Binder designs for the prefoldin alpha subunit of Saccharomycetales

Target sequence: MSIDITKLEPEQVLQLRKQFESELDHFTTSLNALSVALNRYKECIANINQVSDKNAEGKEILVPLSSSLYVPGKVKDNDKFLVDVGTGYYVEKNAKDSIEFYNSRIQQLNKDYQQVTSIINEKSQTLQRVDQVLREKAHQVEKNQAAQAQAQK

Starting minibinder sequence: SSYKIFIRFVLRQYRAGVLAPEAMELLLRAATEWVGEVVDAMERAGDDSPRAVRKLRKLRALRPRAERAVREGDFDETARLLEEVLAV

Here is the predicted structure of the unmutated complex.
């Protein structure tokens, strides 16, 4: 923003502040969503590595029937995975291809995460400057009101 | 312009399918909310130039449709309407 915000009226500065706060909130929501997705994909890779480990062969795992109920089970084939490739559409992939898929998604999400972080930092700095100008204008209004009251005596 | 950057980001995530459904819903709703904020800001500004008037008219027409689509959980339609917003 290259506009001199010190020349704006106090109510215009207040509106600008509310605008930047709302924009910052929208991007922060995006950052949180990206973080959750990144953690999910990293967990998927970790789980594939655990199941594919030769030393884990034949070990029991807990299979969720719901979020609150599990049954014990064993993996029949540790090189076949159903991978959600988007919007709930699942494709069968081996361990190698599944990890490559998740790493590709992680790469894309990290790039997006860095972009959103940069935007958040820029808007946070701008918001700090807007807050300073608003405080200066509030002080000037108090000063003018005191001077006006003195002049009317 | 910041709202278009956000909408492009949201639509990219929607097409890629990388986010959980509940996160995708949250972002589509946020993008739709921002469209409303832009319409409100343009109405307050009162810019009567022909270009500004055409843009406001188009966004006003799209806003209630996008709000309805996201409220009804029709995220394909919400995304389609947000693509129309980008074209404005």
């Amino acid at each position: 923003m290259s506009i001199d915000i010190t020349k704006l009226e106090p109510e215009q500065v207040l509106q600008l502040r509310k605008q930047f706060e709302s924009e910052l909130d929208h991007f922060t929501t995006s950052l949180n969503a990206l973080s959750v997705a990144l953690n999910r994909y990293k967990e998927c890779i970790a789980n594939i590595n655990q199941v594919s480990d030769k030393n884990a062969e034949g070990k029991e795992i807990l299979v969720p029937l719901s979020s609150s109920l599990y049954v014990p089970g064993k993996v029949k084939d540790n090189d076949k995975f159903l991978v959600d490739v988007g919007t709930g559409y699942y494709v069968e992939k081996n361990a190698k291809d599944s990890i490559e898929f998740y790493n590709s998604r992680i790469q894309q999400l990290n790039k997006d995460y860095q972009q959103v972080t940069s935007i958040i930092n820029e808007k946070s700095q701008t918001l700090q400057r807007v807050d300073q100008v608003l405080r200066e204008k509030a002080h000037q209004v108090e000063k003018n009101q005191a001077a006006q009251a003195q002049a009317q005596k | 312009s910041s709202y278009k950057i956000f909408i492009r980001f949201v639509l990219r995530q929607y097409r890629a399918g990388v986010l959980a459904p509940e996160a995708m819903e949250l972002l589509l709703r946020a993008a739709t909310e921002w469209v409303g904020e832009v319409v409100d800001a343009m109405e307050r500004a009162g810019d009567d130039s022909p270009r500004a008037v055409r843009k406001l008219r188009k966004l006003r027409a799209l806003r209630p449709r996008a709000e309805r689509a996201v409220r009804e959980g029709d995220f394909d339609e919400t995304a389609r309407l947000l693509e129309e917003v980008l074209a404005v």

All structures and binding outcomes here come from computed predictions of the interface, and none has been checked by experiment.

1. Problem: Explain whether the binder mutation Gly17→Tyr is predicted to gain or lose affinity compared with the working design (the best so far, initially the starting sequence). Solution: Neither; predicted affinity is conserved. This loop glycine only grazes the target. Tyrosine rests against the target's Gly86 and Thr87, and its backbone hydrogen-bonds to Arg105, but the added contacts bring no clear benefit. Gly17 stays.

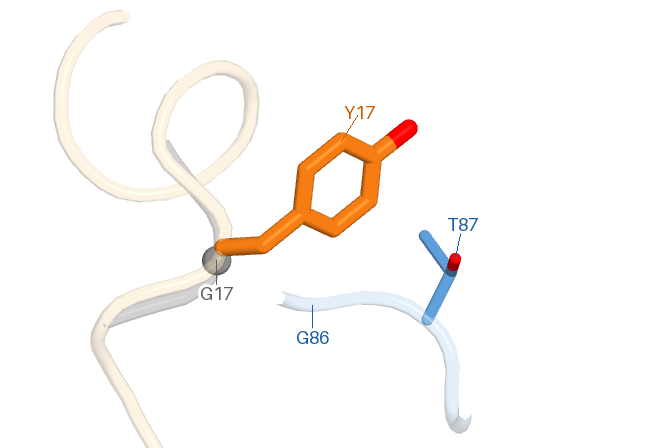
Gly17→Tyr beside Gly86 and Thr87, with the old side chain in gray, the new one in orange and target residues in blue, as in all close-ups. Here and below, any dashes link polar atoms that lie close in one sampled model; the text goes by what most predictions agree on, which may be fewer bonds.

2. Problem: Is Ala23→Ile, in binder helix 2, predicted to bind better, worse or the same? Solution: Worse. Alanine just brushes the target's Ala33, while isoleucine presses against it. That added contact does not explain the loss, though a bulky, branched side chain may fit poorly here. The mutation is dropped.

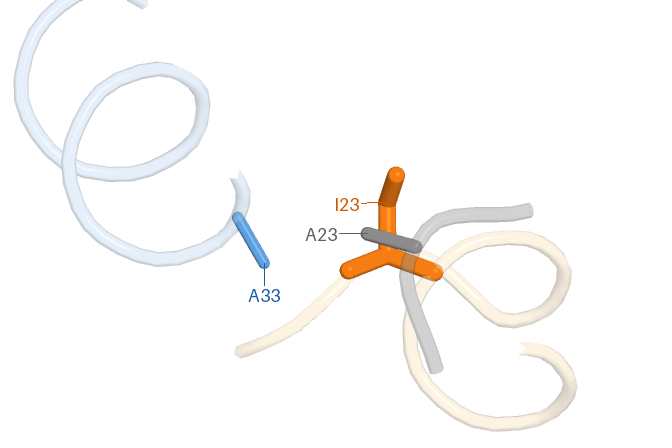
Ala23→Ile with the target's Ala33.

3. Problem: Going by the prediction, would I regret ordering Leu19→Lys with Glu37→Asp? Solution: Probably; predicted binding gets worse. Binder loop residue 19 trades nonpolar contact with the target's Ala33 for a salt bridge to Asp84. In helix 2, the shorter Asp37 loses glutamate's hydrogen bonds to target Ser22 and His26. Binder Ala23 gains contact with Ala33 and Val36, but binder Val18 loses its hold on Tyr41, Arg105 and Leu109. Either mutation could be responsible, and neither is kept.

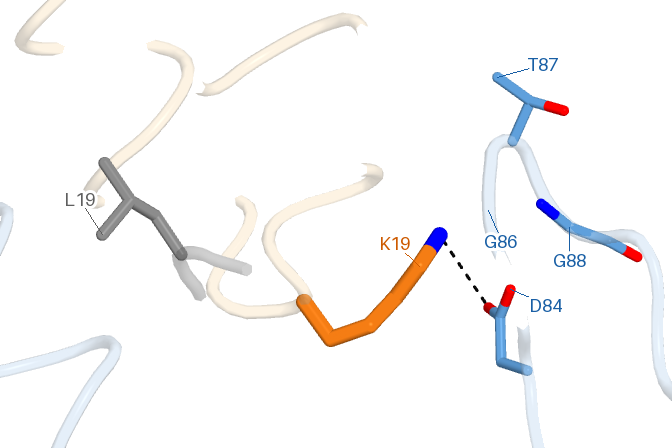
Leu19→Lys with target Asp84, Gly86, Thr87 and Gly88, the old binder laid onto the new pose.

4. Problem: Is Ser2→Asp with Leu19→Ile likely to strengthen binding? Solution: No, the pair is predicted to weaken it. In binder helix 1, Asp2 replaces serine's hydrogen bond to the target's Lys123 with a salt bridge, but sits near the like-charged Glu23. Ile19 touches target Leu34 as well as Ala33, while binder Leu26 leaves Thr29. Repulsion may offset the salt bridge, although the two mutations cannot be judged separately. Both are discarded.

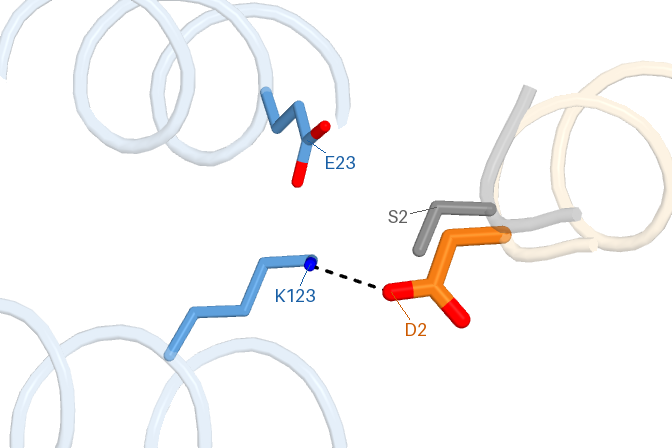
Ser2→Asp with the target's Glu23 and Lys123.

5. Problem: I'm deciding whether to order Leu26→His with Glu37→Arg, both in helix 2. Is predicted binding better or worse? Solution: Neither, it is about the same. Binder residue 26 largely gives up the target's Thr29, as does binder Leu27, and binder Val18 loses its hydrogen bond to Tyr41. Arg37 still hydrogen-bonds to target Ser22 and His26 despite its reversed charge, suggesting that reach and polarity matter more there than sign. The working design is unchanged.

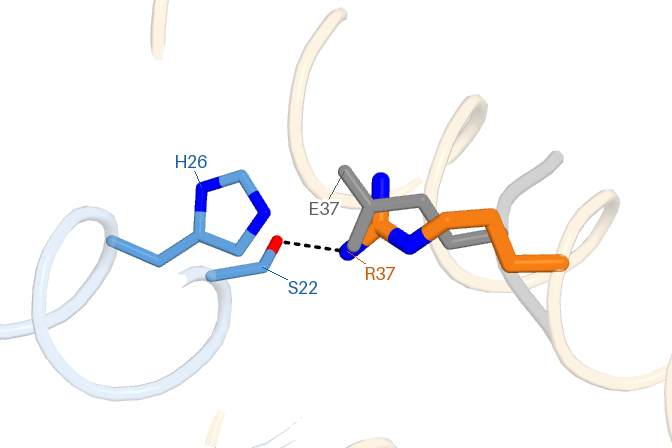
Glu37→Arg with the target's Ser22 and His26.

6. Problem: Explain whether Ala20→Val with Glu37→Tyr gains or loses predicted affinity. Solution: It loses a great deal of predicted affinity. In the binder loop, Val20 skims the target's Arg40 just as alanine does. Tyr37 finds no lasting partner, so the hydrogen bonds to target Ser22 and His26 disappear. Binder Ala30 gains contact with His26, but binder Val18 and Leu27 let go of Tyr41 and Thr29, respectively. Position 37 is the likelier cause, though it is not isolated. Neither mutation is kept.

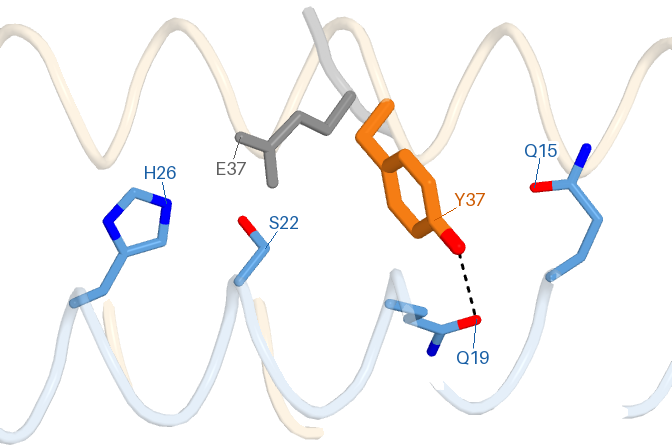
Glu37→Tyr with the target's Gln15, Gln19, Ser22 and His26.

7. Problem: Is Leu26→Ser expected to bind better, worse or the same as the working design? Solution: The same. Leucine lies against the target's Thr29, which the small, polar serine hardly reaches. Together with the histidine in design 5, this suggests that the contact contributes little. Leu26 stays.

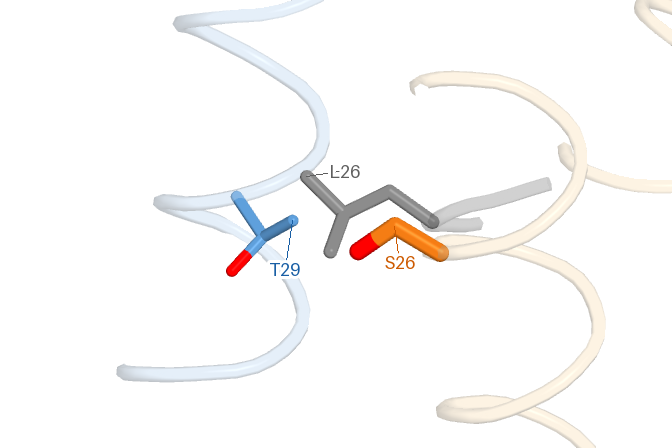
Leu26→Ser with the target's Thr29.

8. Problem: Is Trp34→Phe, in helix 2, something I'd regret ordering? Solution: Not really; predicted binding is about unchanged. Tryptophan covers the target's Glu23, His26 and Phe27. Phenylalanine loses Phe27 but keeps the others, so a smaller aromatic ring appears sufficient. Trp34 is retained.

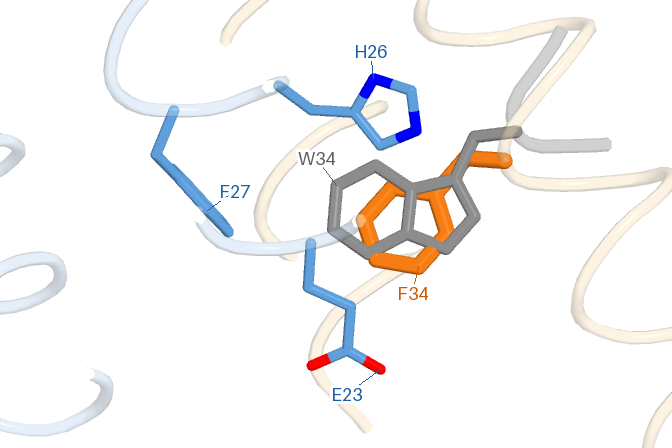
Trp34→Phe with the target's Glu23, His26 and Phe27.

9. Problem: Is Phe9→Tyr, in helix 1, likely to strengthen binding? Solution: No, it is predicted to weaken it sharply. Phenylalanine nestles among the target's Ser30, Leu34, Asp112 and Val116. Tyrosine keeps these except Leu34, and binder Ser2 gains a hydrogen bond to Glu23. Such modest changes hardly explain the drop. The added hydroxyl may crowd the site or be costly to remove from water. The mutation is dropped.

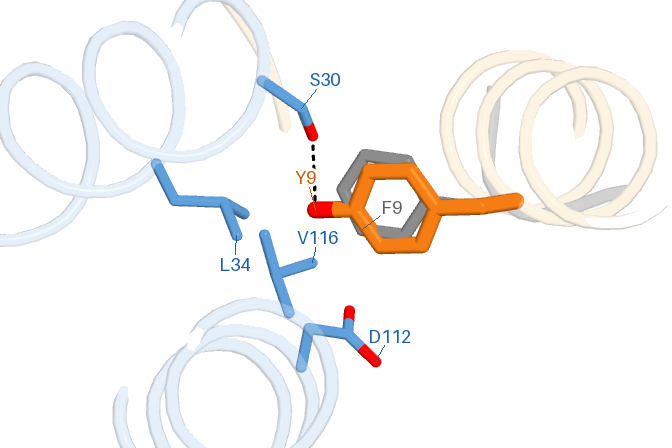
Phe9→Tyr with the target's Ser30, Leu34, Asp112 and Val116.

10. Problem: I'm considering the loop mutation Ala20→Pro. Does it bind better or worse in the prediction? Solution: Better; predicted binding improves. Where alanine only grazes the target's Arg40, proline sits against both Ala37 and Arg40. Binder Ala23 also settles onto Ala33, while binder Phe9 loses contact with Asp112. The ring plausibly helps by covering more of this target helix, and may also stiffen the loop. This becomes the working design.

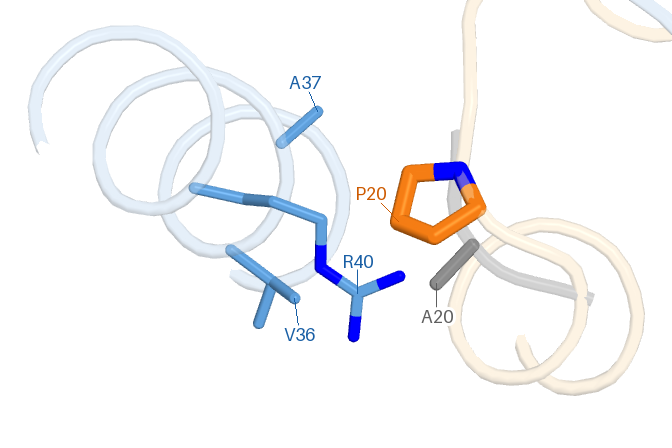
Ala20→Pro with the target's Val36, Ala37 and Arg40.

11. Problem: Explain whether Arg44→Ile, in helix 2, gains or loses predicted affinity against the new working design. Solution: Neither; predicted affinity is conserved. Arginine has only a glancing contact with the target's Gln15, and isoleucine has no stable one. Binder Phe9 regains Asp112. Position 44 seems to lie at the fringe of the interface, and Arg44 stays.

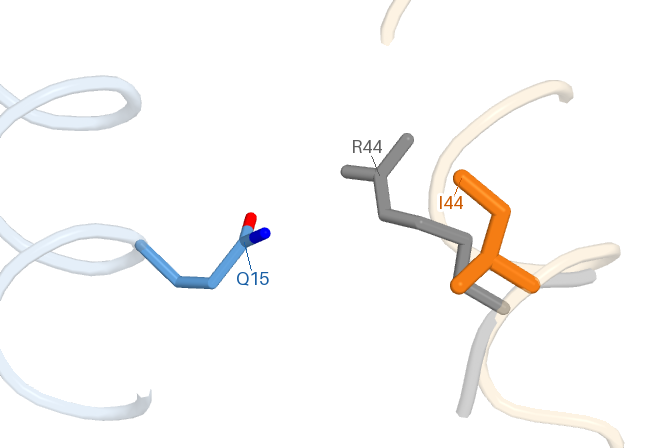
Arg44→Ile with the target's Gln15.

12. Problem: Is Glu37→Pro predicted to be better, worse or the same for binding? Solution: Worse. Proline cannot make glutamate's hydrogen bonds to the target's Ser22 and His26, and a new one from the backbone of binder Ala30 to His26 does not compensate. This lone mutation supports a role for those bonds, although proline may also distort helix 2. It is discarded.

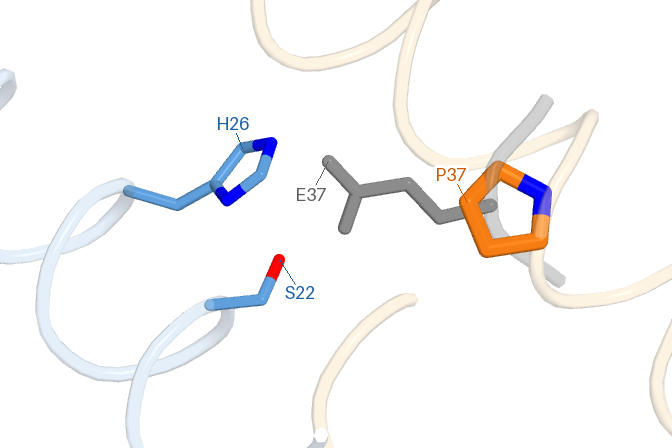
Glu37→Pro with the target's Ser22 and His26.

13. Problem: Would I regret ordering Phe9→Leu with Pro20→Trp? Solution: No, the pair improves predicted binding. Binder residue 9 moves from the target's Ser30, Leu34 and Val116 to Asp112 and Gln115. Trp20 keeps proline's contacts with Ala37 and Arg40 and extends over Ala33 and Val36. Binder Ala23 and Leu27 lose Ala33, while the backbones of binder Ala16 and Gly17 gain hydrogen bonds to Arg105. A broad ring plausibly suits this patch of small nonpolar residues, but neither mutation can take sole credit. Both enter the working design.

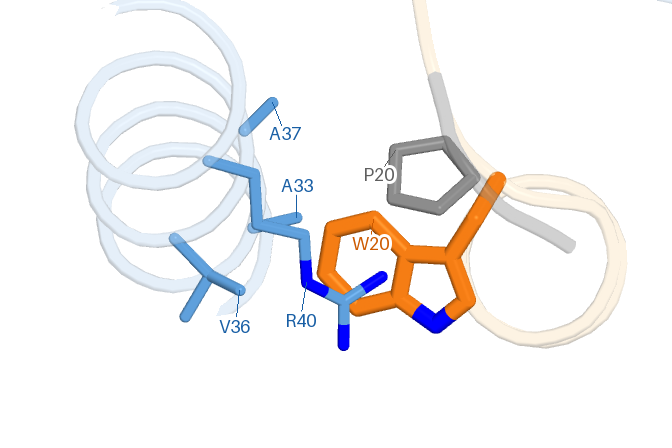
Pro20→Trp with the target's Ala33, Val36, Ala37 and Arg40.

14. Problem: Is Leu27→Asn with Trp34→Arg, both in helix 2, likely to strengthen binding? Solution: No, predicted binding is far weaker. Asn27 retains little of leucine's contact with the target's Thr29 and Ser30. Arg34 still lies along Glu23 and His26 and forms a salt bridge with Glu23, but loses Phe27. Binder Gln13 and Glu37 lose hydrogen bonds to Asp112 and His26, respectively, despite new contacts from binder Arg12 and Leu19. Making both hydrophobic residues polar probably costs more than the salt bridge returns. Neither mutation is kept.

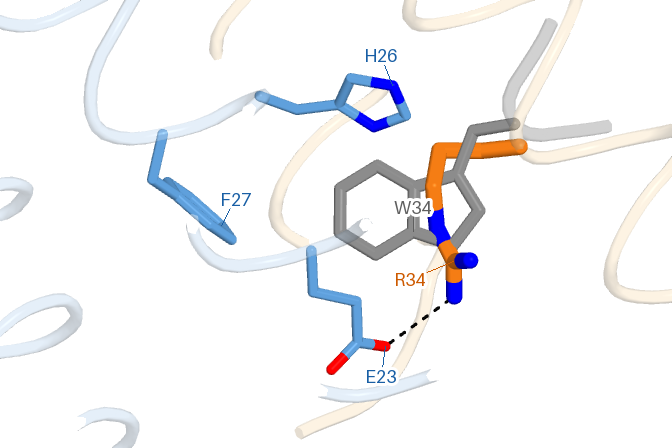
Trp34→Arg with the target's Glu23, His26 and Phe27.

15. Problem: I'm deciding on Gln13→Leu with Ala16→Glu, both in helix 1. Is predicted binding better or worse? Solution: Neither, it is about the same. Leu13 loses glutamine's hydrogen bond to the target's Asp112 and only skims nearby nonpolar residues. Glu16 replaces a backbone hydrogen bond to Arg105 with a salt bridge, and also hydrogen-bonds to Tyr41. Binder Ser2, Ile5 and Phe6 gain contacts, but Gly17 and Val18 lose theirs with Arg105, and Val18 its bond to Tyr41. Gains and losses appear to cancel, and the working design stands.

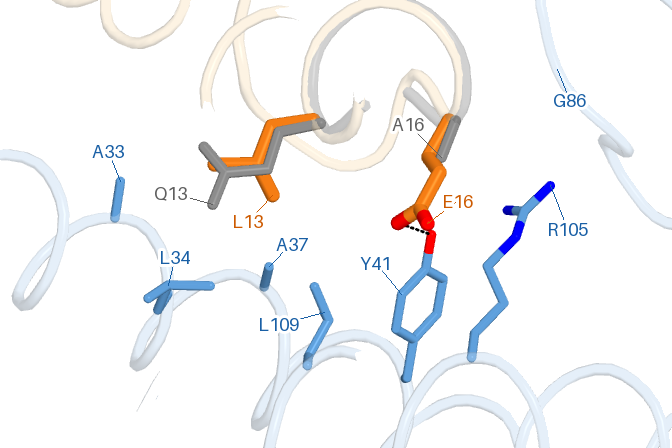
Ala16→Glu and Gln13→Leu with target Ala33, Leu34, Ala37, Tyr41, Gly86, Arg105 and Leu109, the old binder laid onto the new pose.

16. Problem: Explain whether Phe6→Met with Glu37→Asp gains or loses predicted affinity. Solution: It loses predicted affinity. In binder helix 1, Met6 keeps the ring's contacts with the target's His26 and Phe27 and adds Ser30. Asp37 again falls short of hydrogen-bonding to Ser22 and His26. Binder Leu27 regains Ala33 as Trp20 loses it, and binder Ala16 loses its bond to Arg105. The echo of design 3 points to aspartate, without clearing methionine. Both are dropped.

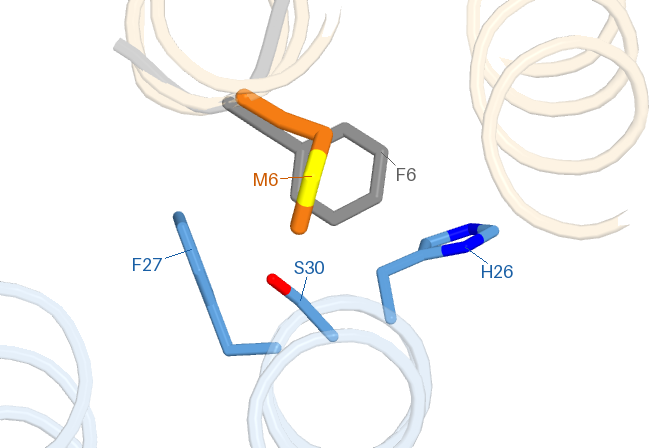
Phe6→Met with the target's His26, Phe27 and Ser30.

17. Problem: Is Trp34→Phe with Lys58→Arg expected to bind better, worse or the same? Solution: The same. This time Phe34 keeps tryptophan's contacts with the target's Glu23, His26 and Phe27, and binder Glu37 leans further onto His26. Residue 58, in binder helix 3, has no persistent target contact in either form. Again, either aromatic ring seems to serve. The working design is unchanged.

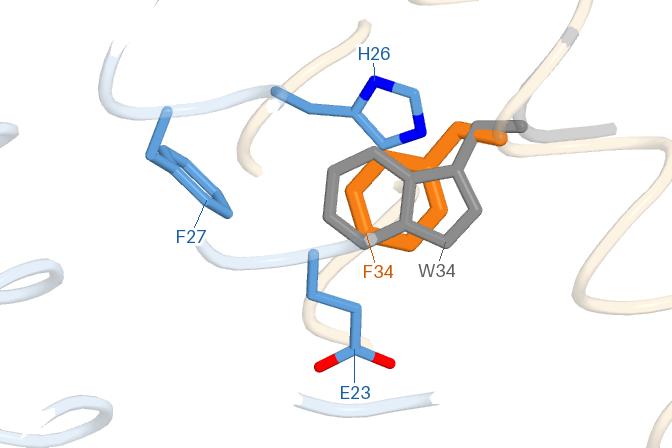
Trp34→Phe with the target's Glu23, His26 and Phe27.

18. Problem: Is Glu33→Ala with Arg44→Asn, both in helix 2, something I'd regret ordering? Solution: Not really; predicted binding is about unchanged. Binder Glu33 and Arg44 only brush the target's His26 and Gln15, respectively, and their shorter replacements make no lasting contact. Both positions appear peripheral, and neither mutation is carried forward.

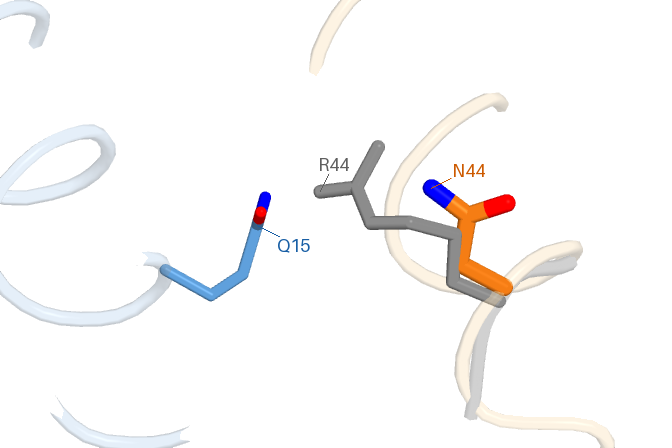
Arg44→Asn with the target's Gln15.

The best overall is design 13, which differs from the start by Phe9→Leu and Ala20→Trp and is predicted to bind better, with a confidently modelled interface.

Final binder sequence: SSYKIFIRLVLRQYRAGVLWPEAMELLLRAATEWVGEVVDAMERAGDDSPRAVRKLRKLRALRPRAERAVREGDFDETARLLEEVLAV

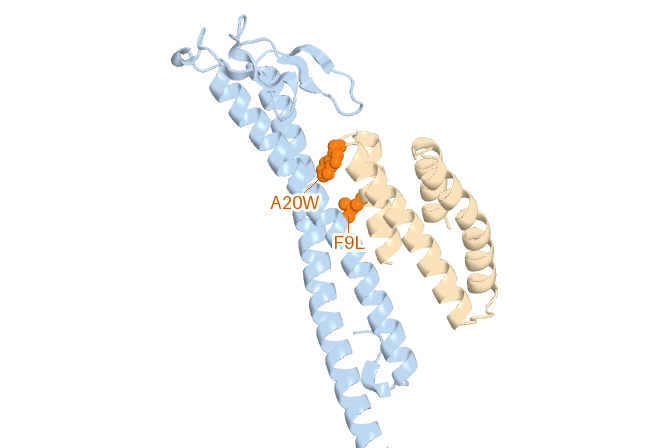
The whole final complex, with the target in pale blue, the binder in pale orange and the side chains that differ from the start as orange spheres.

For this target, the predictions favor nonpolar coverage supported by well-placed hydrogen bonds. Binder position 20 does best with a ring over the target's Ala33 to Arg40 stretch: proline helps alone, and tryptophan does better still when paired with Leu9. Position 9 takes phenylalanine or, in that pairing, leucine. Position 34 suits tryptophan or phenylalanine against target Glu23, His26 and Phe27, with binder Phe6 and Leu27 covering the neighbouring surface. Position 37 favors a long polar side chain, glutamate or arginine, that reaches target Ser22 and His26. The best design also ties binder Arg12 and Gln13 to target Asp112, and the backbone of residues 16 to 18 to Arg105 and Tyr41, though some of these bonds can be traded for others.

Binder positions 17, 26, 33, 44 and 58 tolerate the mutations tried. The predictions disfavor tyrosine at 9, isoleucine at 23, proline at 37 and making 27 and 34 polar together. Aspartate or tyrosine at 37, aspartate at 2, and lysine or isoleucine at 19 are also suspect, though seen only in paired mutations. No design that adds a salt bridge improves predicted binding, so the predictions favor preserving the existing packing and hydrogen bonds over exchanging them for charge pairs.